Researcher: The target is a PTS EIIB type-1 domain-containing protein from Gammaproteobacteria.

Target sequence: MINDKGNLQAKAQKILKALGGIENIVAGKIDNCATRLRIQVKDIEIVNEGLLRRQGALGFIHLQDNQIQVVFFDVHTLAEELRIQAAH

Starting minibinder: SLSPFEAVKRGELPDYVIDQIKDNIDFLEELEEEGNDEGFKLVGKVLKRLINFFIKYSKKFPRLKRPLRQLKRLRRRLRRLRRRWRRAQ

Predicted complex (target, then binder):
């Protein structure tokens, strides 16, 4: 059986890269509900939505102030891991 | 922590799941002008999948029936919000 923790870590790493890397994410601005990530970025133009879809994103909601919301079926543990990796 | 979907497979439901779905719909209501038809569709799609998942496991675990009814009420609320948003366009 594949290591679920390792798979989650790798998925989170790819999602951070798709968002333009840690340097493109406004510090402390990764939030979520059960099915949606809410992320403030510095530059929306470098976000790779195709790569996010490869990681399971069902779609996107674009809001003012460079906020992107990424819809997934199950976000809870992914969001925890993203916050850990983004914090260094 | 344990994924809420893994908890449901065991007949358990962390209370926060329903609250977070409600917060998702409340957020769309707050951002009604910025919410668009695609946002309502995506949230509706996930809510539909979640309802179907709960139907499957609520047959085995009766304690999941109340959360399932709550999800169905949230779906009706989302449909009303989407209609209101469309009329305002």
């Amino acid at each position: 059986m594949i290591n679920d923790k390792g798979n989650l870590q790798a998925k989170a790493q790819k999602i951070l890269k798709a968002l333009g890397g840690i340097e493109n994410i406004v510090a402390g601005k990764i939030d979520n509900c059960a099915t949606r990530l809410r992320i403030q970025v510095k530059d929306i133009e470098i976000v790779n939505e195709g790569l996010l879809r490869r990681q399971g994103a069902l779609g996107f909601i674009h809001l003012q102030d460079n906020q992107i919301q990424v819809v997934f079926f199950d976000v809870h543990t992914l969001a925890e891991e993203l916050r850990i990796q983004a914090a260094h | 922590s344990l994924s809420p979907f893994e908890a449901v497979k065991r007949g358990e439901l962390p209370d926060y799941v329903i609250d977070q779905i409600k917060d998702n719909i409340d957020f769309l209501e707050e951002l009604e002008e910025e919410g668009n038809d695609e946002g309502f569709k995506l949230v509706g799609k996930v809510l539909k999948r979640l309802i179907n998942f709960f139907i499957k496991y609520s047959k085995k675990f009766p304690r999941l029936k109340r959360p399932l009814r709550q999800l169905k009420r949230l779906r009706r609320r989302l449909r009303r919000l989407r209609r209101r948003w469309r009329r305002a366009q």

Modeller: All structures and binding outcomes here are computed predictions, not measurements.

Researcher: Is Y16T a gain, a loss or neutral for binding?

Modeller: A predicted loss. Binder Tyr16, in helix 2, has no steady contact with the target, and the threonine mutant cannot be placed reliably, so contacts don't explain it. Threonine's branched side chain may suit the helix less well.

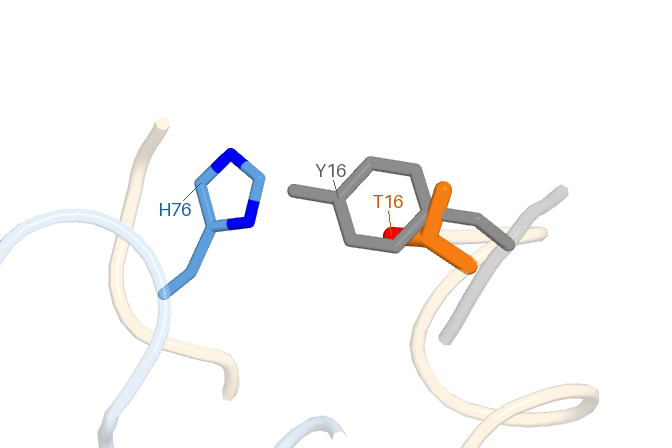
Y16T laid onto the parent's pose near target His76, with the old side chain gray, the new one orange and target residues blue. Each close-up shows one of several predicted models, with close polar atoms joined by dashes; only those that persist from model to model count as bonds in the text.

Researcher: Does Q20D bind more tightly or more loosely than its parent, the starting design?

Modeller: More loosely, as modelled. Binder Gln20, in helix 2, rests against target Cys33 and Ala34 and hydrogen-bonds to the Ala34 backbone. With aspartate, no dependable binding arrangement emerges. In this parent, a shorter, charged side chain may struggle to hold that loop.

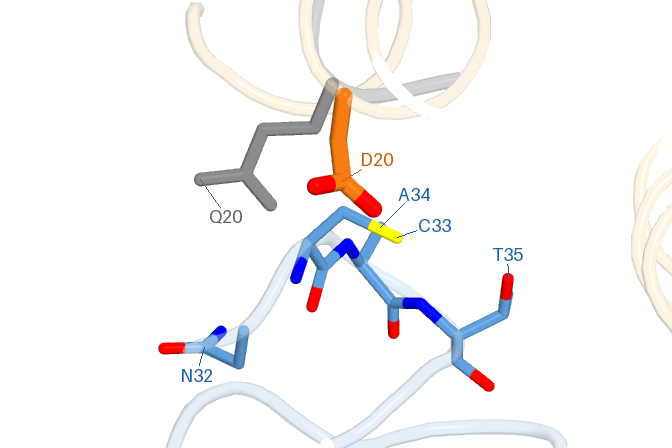
Q20D laid onto the parent's pose, with target Asn32, Cys33, Ala34 and Thr35.

Researcher: How does Q20Y change binding?

Modeller: It erodes predicted binding, and the binder's position becomes uncertain. Tyrosine replaces a flexible amide with a bulky ring, which probably cannot reproduce glutamine's bond to the backbone of target Ala34.

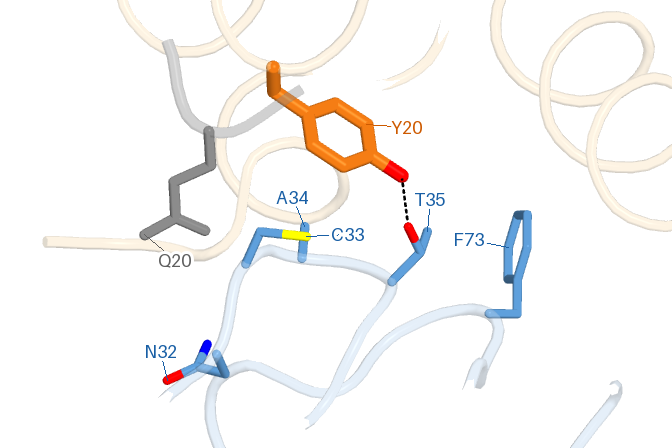
Q20Y with target Asn32, Cys33, Ala34, Thr35 and Phe73.

Researcher: How would you label F5N: gain, loss or neutral?

Modeller: A computed loss. Binder Phe5, in helix 1, lies against target Phe73 and Asp74. The mutant has no trustworthy placement, but a small polar asparagine would presumably cover target Phe73 less well than another aromatic ring does. The starting design remains the parent.

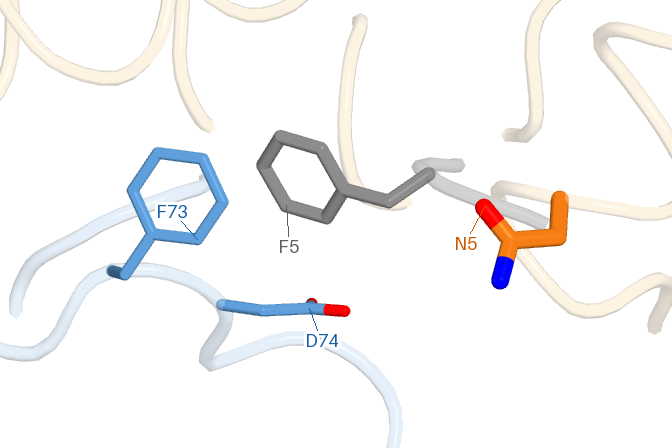
F5N laid onto the parent's pose beside target Phe73 and Asp74.

Researcher: Is binding tighter or looser with V46Q?

Modeller: Tighter, by prediction, so this becomes the parent. Binder Val46, in helix 3, touches target Thr35 and Phe73. Glutamine keeps those contacts, reaches target Val71 and hydrogen-bonds to the Phe72 backbone. Elsewhere, binder Asn24 settles against target Thr35, and binder Leu50 against Ala34 and Thr35, while binder Ser1 and Ser3 lose their bonds to target His76 and Asp74. The longer reach and polar tip may help seat the binder between the target's loops.

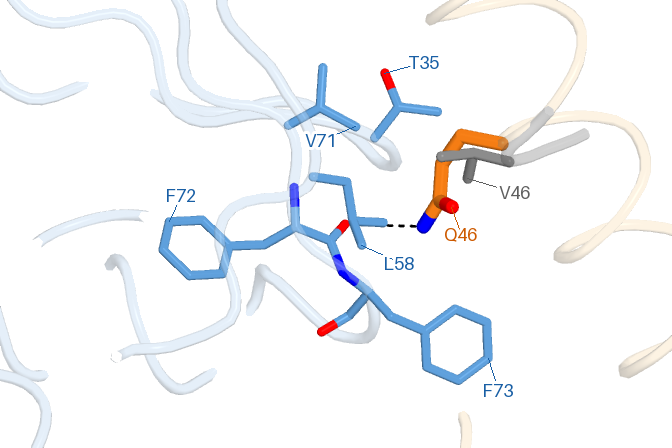
V46Q with target Thr35, Leu58, Val71, Phe72 and Phe73.

Researcher: What does L42I do to binding?

Modeller: It is expected to weaken it. Binder Leu42, in helix 3, sits on target strand residues Gly59, Phe60 and Val71. The isoleucine mutant gives no reliable complex. The two side chains are similarly hydrophobic, so shape is the likely issue: isoleucine branches closer to the backbone.

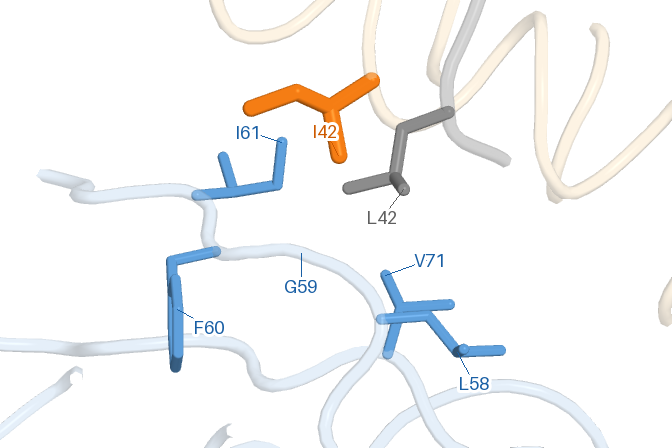
L42I with target Leu58, Gly59, Phe60, Ile61 and Val71.

Researcher: With Gln46 in the binder, does Q20Y bind more tightly or more loosely?

Modeller: Far more loosely, in the prediction. Binder Gln20 still touches target Cys33 and bonds to the Ala34 backbone in this parent, and tyrosine again leaves the placement unresolved. A loss in both backgrounds suggests the ring fits poorly against this loop.

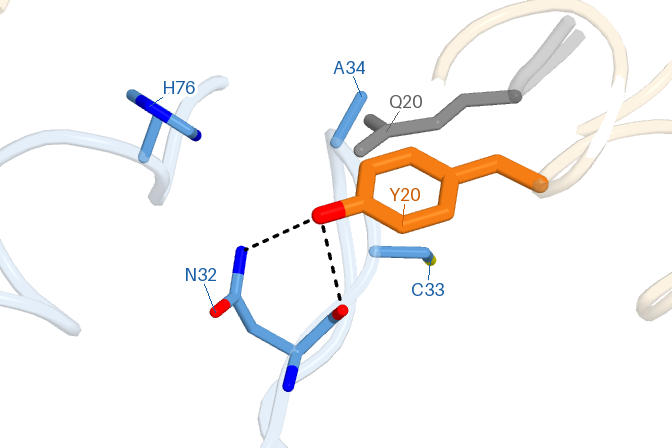
Q20Y with target Asn32, Cys33, Ala34 and His76.

Researcher: And Q20D on this parent: gain, loss or neutral?

Modeller: A predicted gain, and it is carried forward. Like glutamine, binder Asp20 contacts target Cys33 and Ala34 and hydrogen-bonds to the Ala34 backbone, so the contacts don't explain the improvement. The same mutation hurts the starting design, which differs only at binder position 46. Gln46 may position the binder so that the shorter side chain fits.

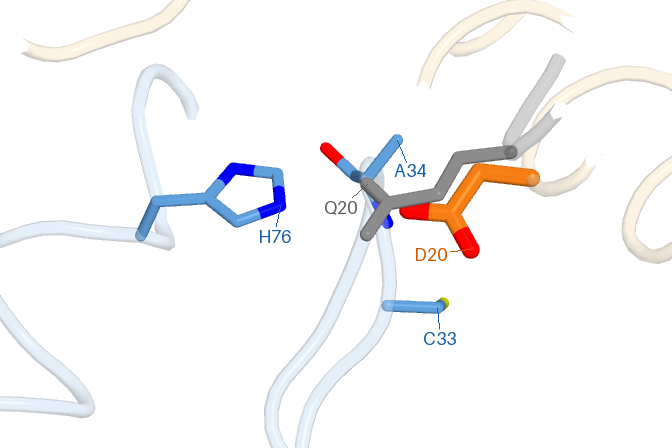
Q20D with target Cys33, Ala34 and His76.

Researcher: Briefly, how does R49D affect binding?

Modeller: It lowers modelled binding. Binder Arg49, in helix 3, leans on target Phe73, whereas aspartate makes no lasting target contact. Arginine's long chain and flat, positive end suit an aromatic ring, and aspartate is probably too short to reach it.

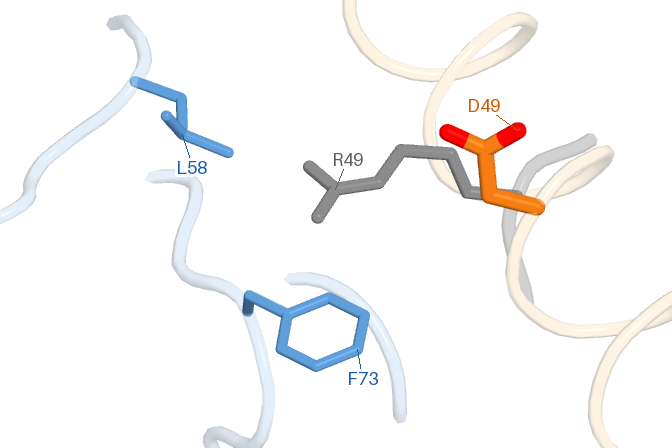
R49D with target Leu58 and Phe73.

Researcher: Is L42F a gain, a loss or neutral?

Modeller: A large predicted loss. In this parent, binder Leu42 nestles among target Leu58, Gly59, Phe60 and Val71. With phenylalanine, the binder has no convincing position. Target Gly59 has no side chain, which may leave a shallow hollow that fits leucine but neither a rigid ring nor isoleucine's branching.

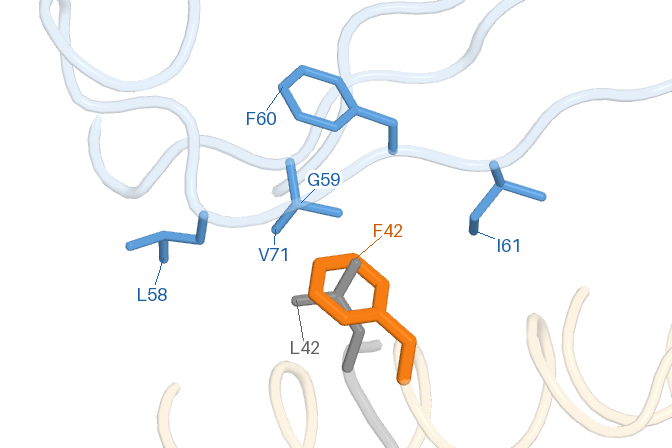
L42F with target Leu58, Gly59, Phe60, Ile61 and Val71.

Researcher: Does G39Y hold the target more tightly or more loosely than the parent?

Modeller: Much more loosely, as computed. Binder Gly39, in helix 3, only grazes target Ile61. The tyrosine mutant yields no dependable structure of the complex, but such a large ring may crowd the target strand where the helix passes close.

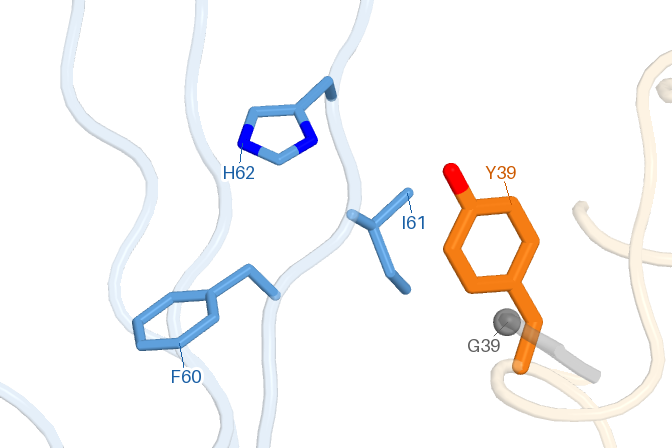
G39Y with target Phe60, Ile61 and His62.

Researcher: How does N24D change binding?

Modeller: It boosts predicted binding greatly and joins the parent. Binder Asn24, in helix 2, hydrogen-bonds to target Thr35 and Arg36. Aspartate keeps the Thr35 bond, adds a bond to that residue's backbone, lies along target Cys33 to Thr35 and forms a salt bridge with Arg36. It is nearly the same size as asparagine, so its charge is the likely advantage: a carboxylate suits both backbone NH groups and arginine.

Elsewhere, binder Ser3 regains its bond to target Asp74, while binder Asp20 and Gln46 lose theirs to the backbones of target Ala34 and Phe72.

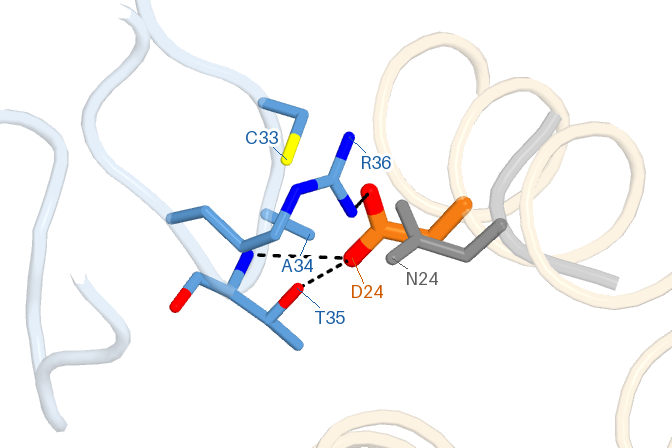
N24D with target Cys33, Ala34, Thr35 and Arg36.

Researcher: Which label fits G39D: gain, loss or neutral?

Modeller: A modelled gain, making this the new parent. Binder Asp39 rests on target Ile61, which glycine hardly reaches. Helix 2 adjusts too: binder Asp20 and Asp24 gain bonds to the backbone of target Ala34, and binder Asp23 meets target Cys33, although binder Pro4 and Phe27 give up some packing. A modest side chain may fill a gap too small for tyrosine. Nothing here shows that the charge itself matters.

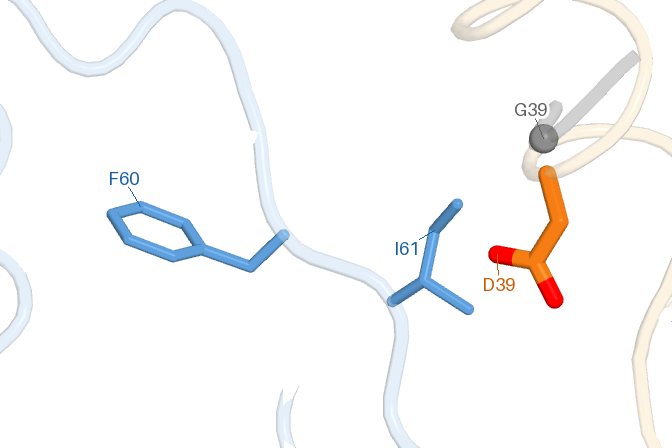
G39D with target Phe60 and Ile61.

Researcher: Does the reversal Q46V bind more tightly or more loosely?

Modeller: Neither; it is predicted to bind about as well. In this parent, binder Gln46 again bonds to the backbone of target Phe72. Valine gives that up but still touches target Thr35 and Val71. Glutamine's earlier advantage seems to have faded, perhaps because the added aspartates now secure the binder. The parent keeps Gln46.

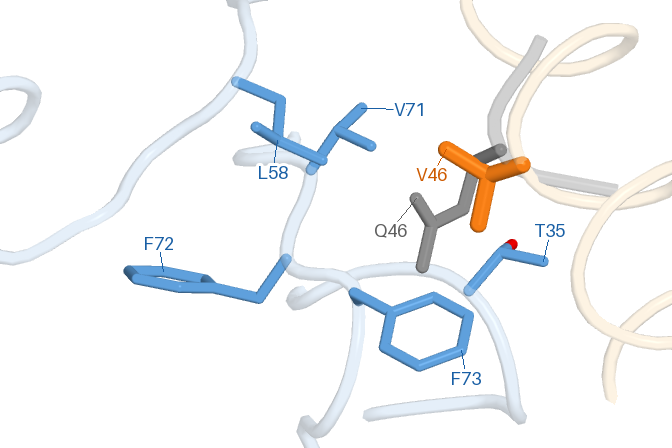
Q46V with target Thr35, Leu58, Val71, Phe72 and Phe73.

Researcher: What effect does Y16W have?

Modeller: It leaves computed binding about where it is. Binder Tyr16 now lies against target His76, and tryptophan does the same. The larger ring finds no additional partner, so either aromatic appears sufficient. Tyrosine stays.

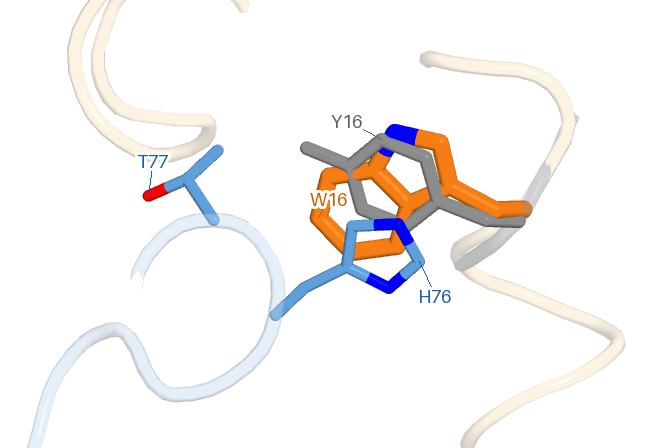
Y16W with target His76 and Thr77.

Researcher: Is P4N a gain, a loss or neutral?

Modeller: Neutral, by prediction, so proline stays. Binder Pro4, in helix 1, just brushes target Asp74. Asparagine contacts and hydrogen-bonds to both Asp74 and Thr77 of the target, and its backbone also bonds to Asp74. These additions bring no clear benefit, possibly because exposed polar groups merely trade bonds with water for bonds with each other.

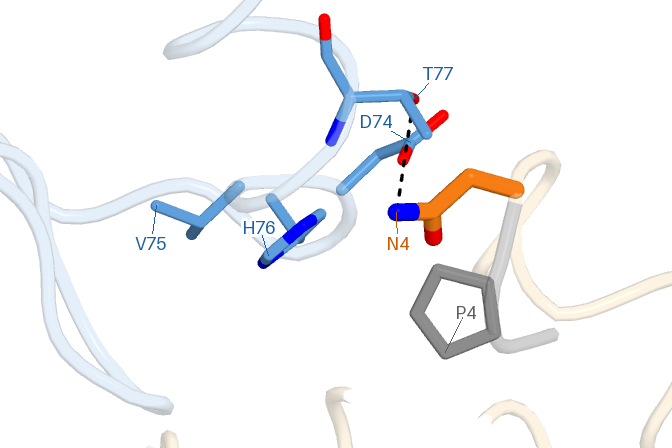
P4N, with the old binder laid onto the new pose, beside target Asp74, Val75, His76 and Thr77.

Researcher: Is D24Q tighter or looser than the parent?

Modeller: Looser, as modelled. Glutamine still touches target Cys33 and bonds to Thr35, but lacks aspartate's salt bridge to target Arg36 and its bonds to the Ala34 and Thr35 backbone. Binder Asp20 also loses its bonds to target Ala34 and His76, and binder Phe5 leaves target Phe73. New bonds from the binder's N-terminus apparently don't compensate. With both asparagine and glutamine faring worse, this site seems to prefer a short, negative side chain.

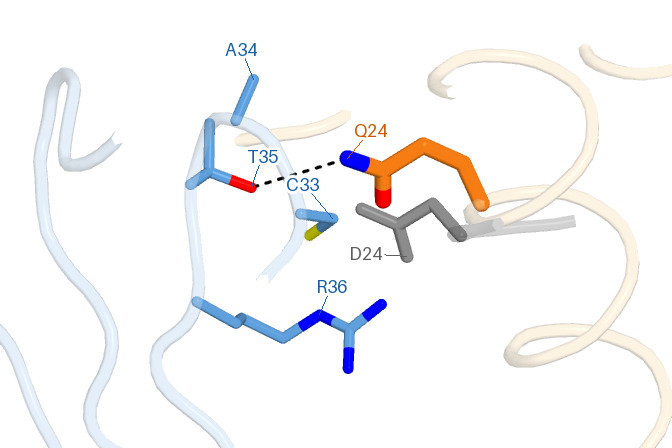
D24Q with target Cys33, Ala34, Thr35 and Arg36.

Researcher: Which design is best overall?

Modeller: Q20D/N24D/G39D/V46Q, which is predicted to bind far better than the start and has a confidently modelled interface.

Its sequence: SLSPFEAVKRGELPDYVIDDIKDDIDFLEELEEEGNDEDFKLVGKQLKRLINFFIKYSKKFPRLKRPLRQLKRLRRRLRRLRRRWRRAQ

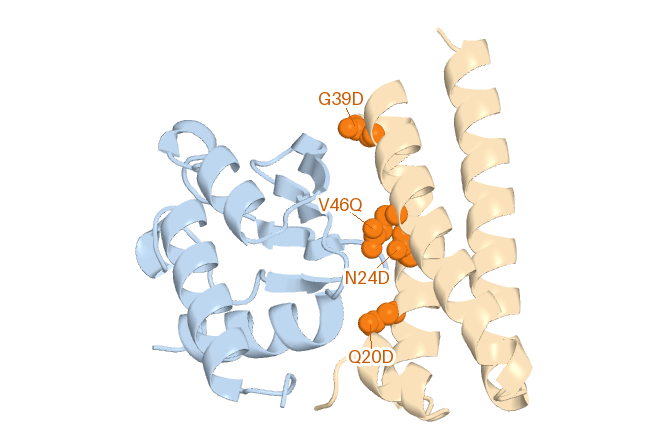
The whole final complex, with the target pale blue, the binder pale orange and side chains that differ from the start as orange spheres.

Researcher: What does this target want from a binder?

Modeller: The predictions favor short acidic side chains on helix 2, facing target Cys33 to Arg36. Binder Asp24 is the clearest case, engaging both the loop's backbone and target Arg36. Binder Asp20 helps with Gln46 present, though it hurts in the starting design.

On helix 3, they favor binder Leu42 over target Gly59, Phe60 and Val71, and a compact residue such as binder Asp39 against target Ile61. Glutamine at binder position 46 helps early, but valine does about as well once the aspartates are present. Binder Phe5 and Arg49 are worth keeping against target Phe73, and either tyrosine or tryptophan serves at binder position 16, beside target His76.

In the binder, the predictions argue against tyrosine at 20 or 39, isoleucine or phenylalanine at 42, a neutral amide at 24, and the small polar replacements tried at 5, 16 and 49.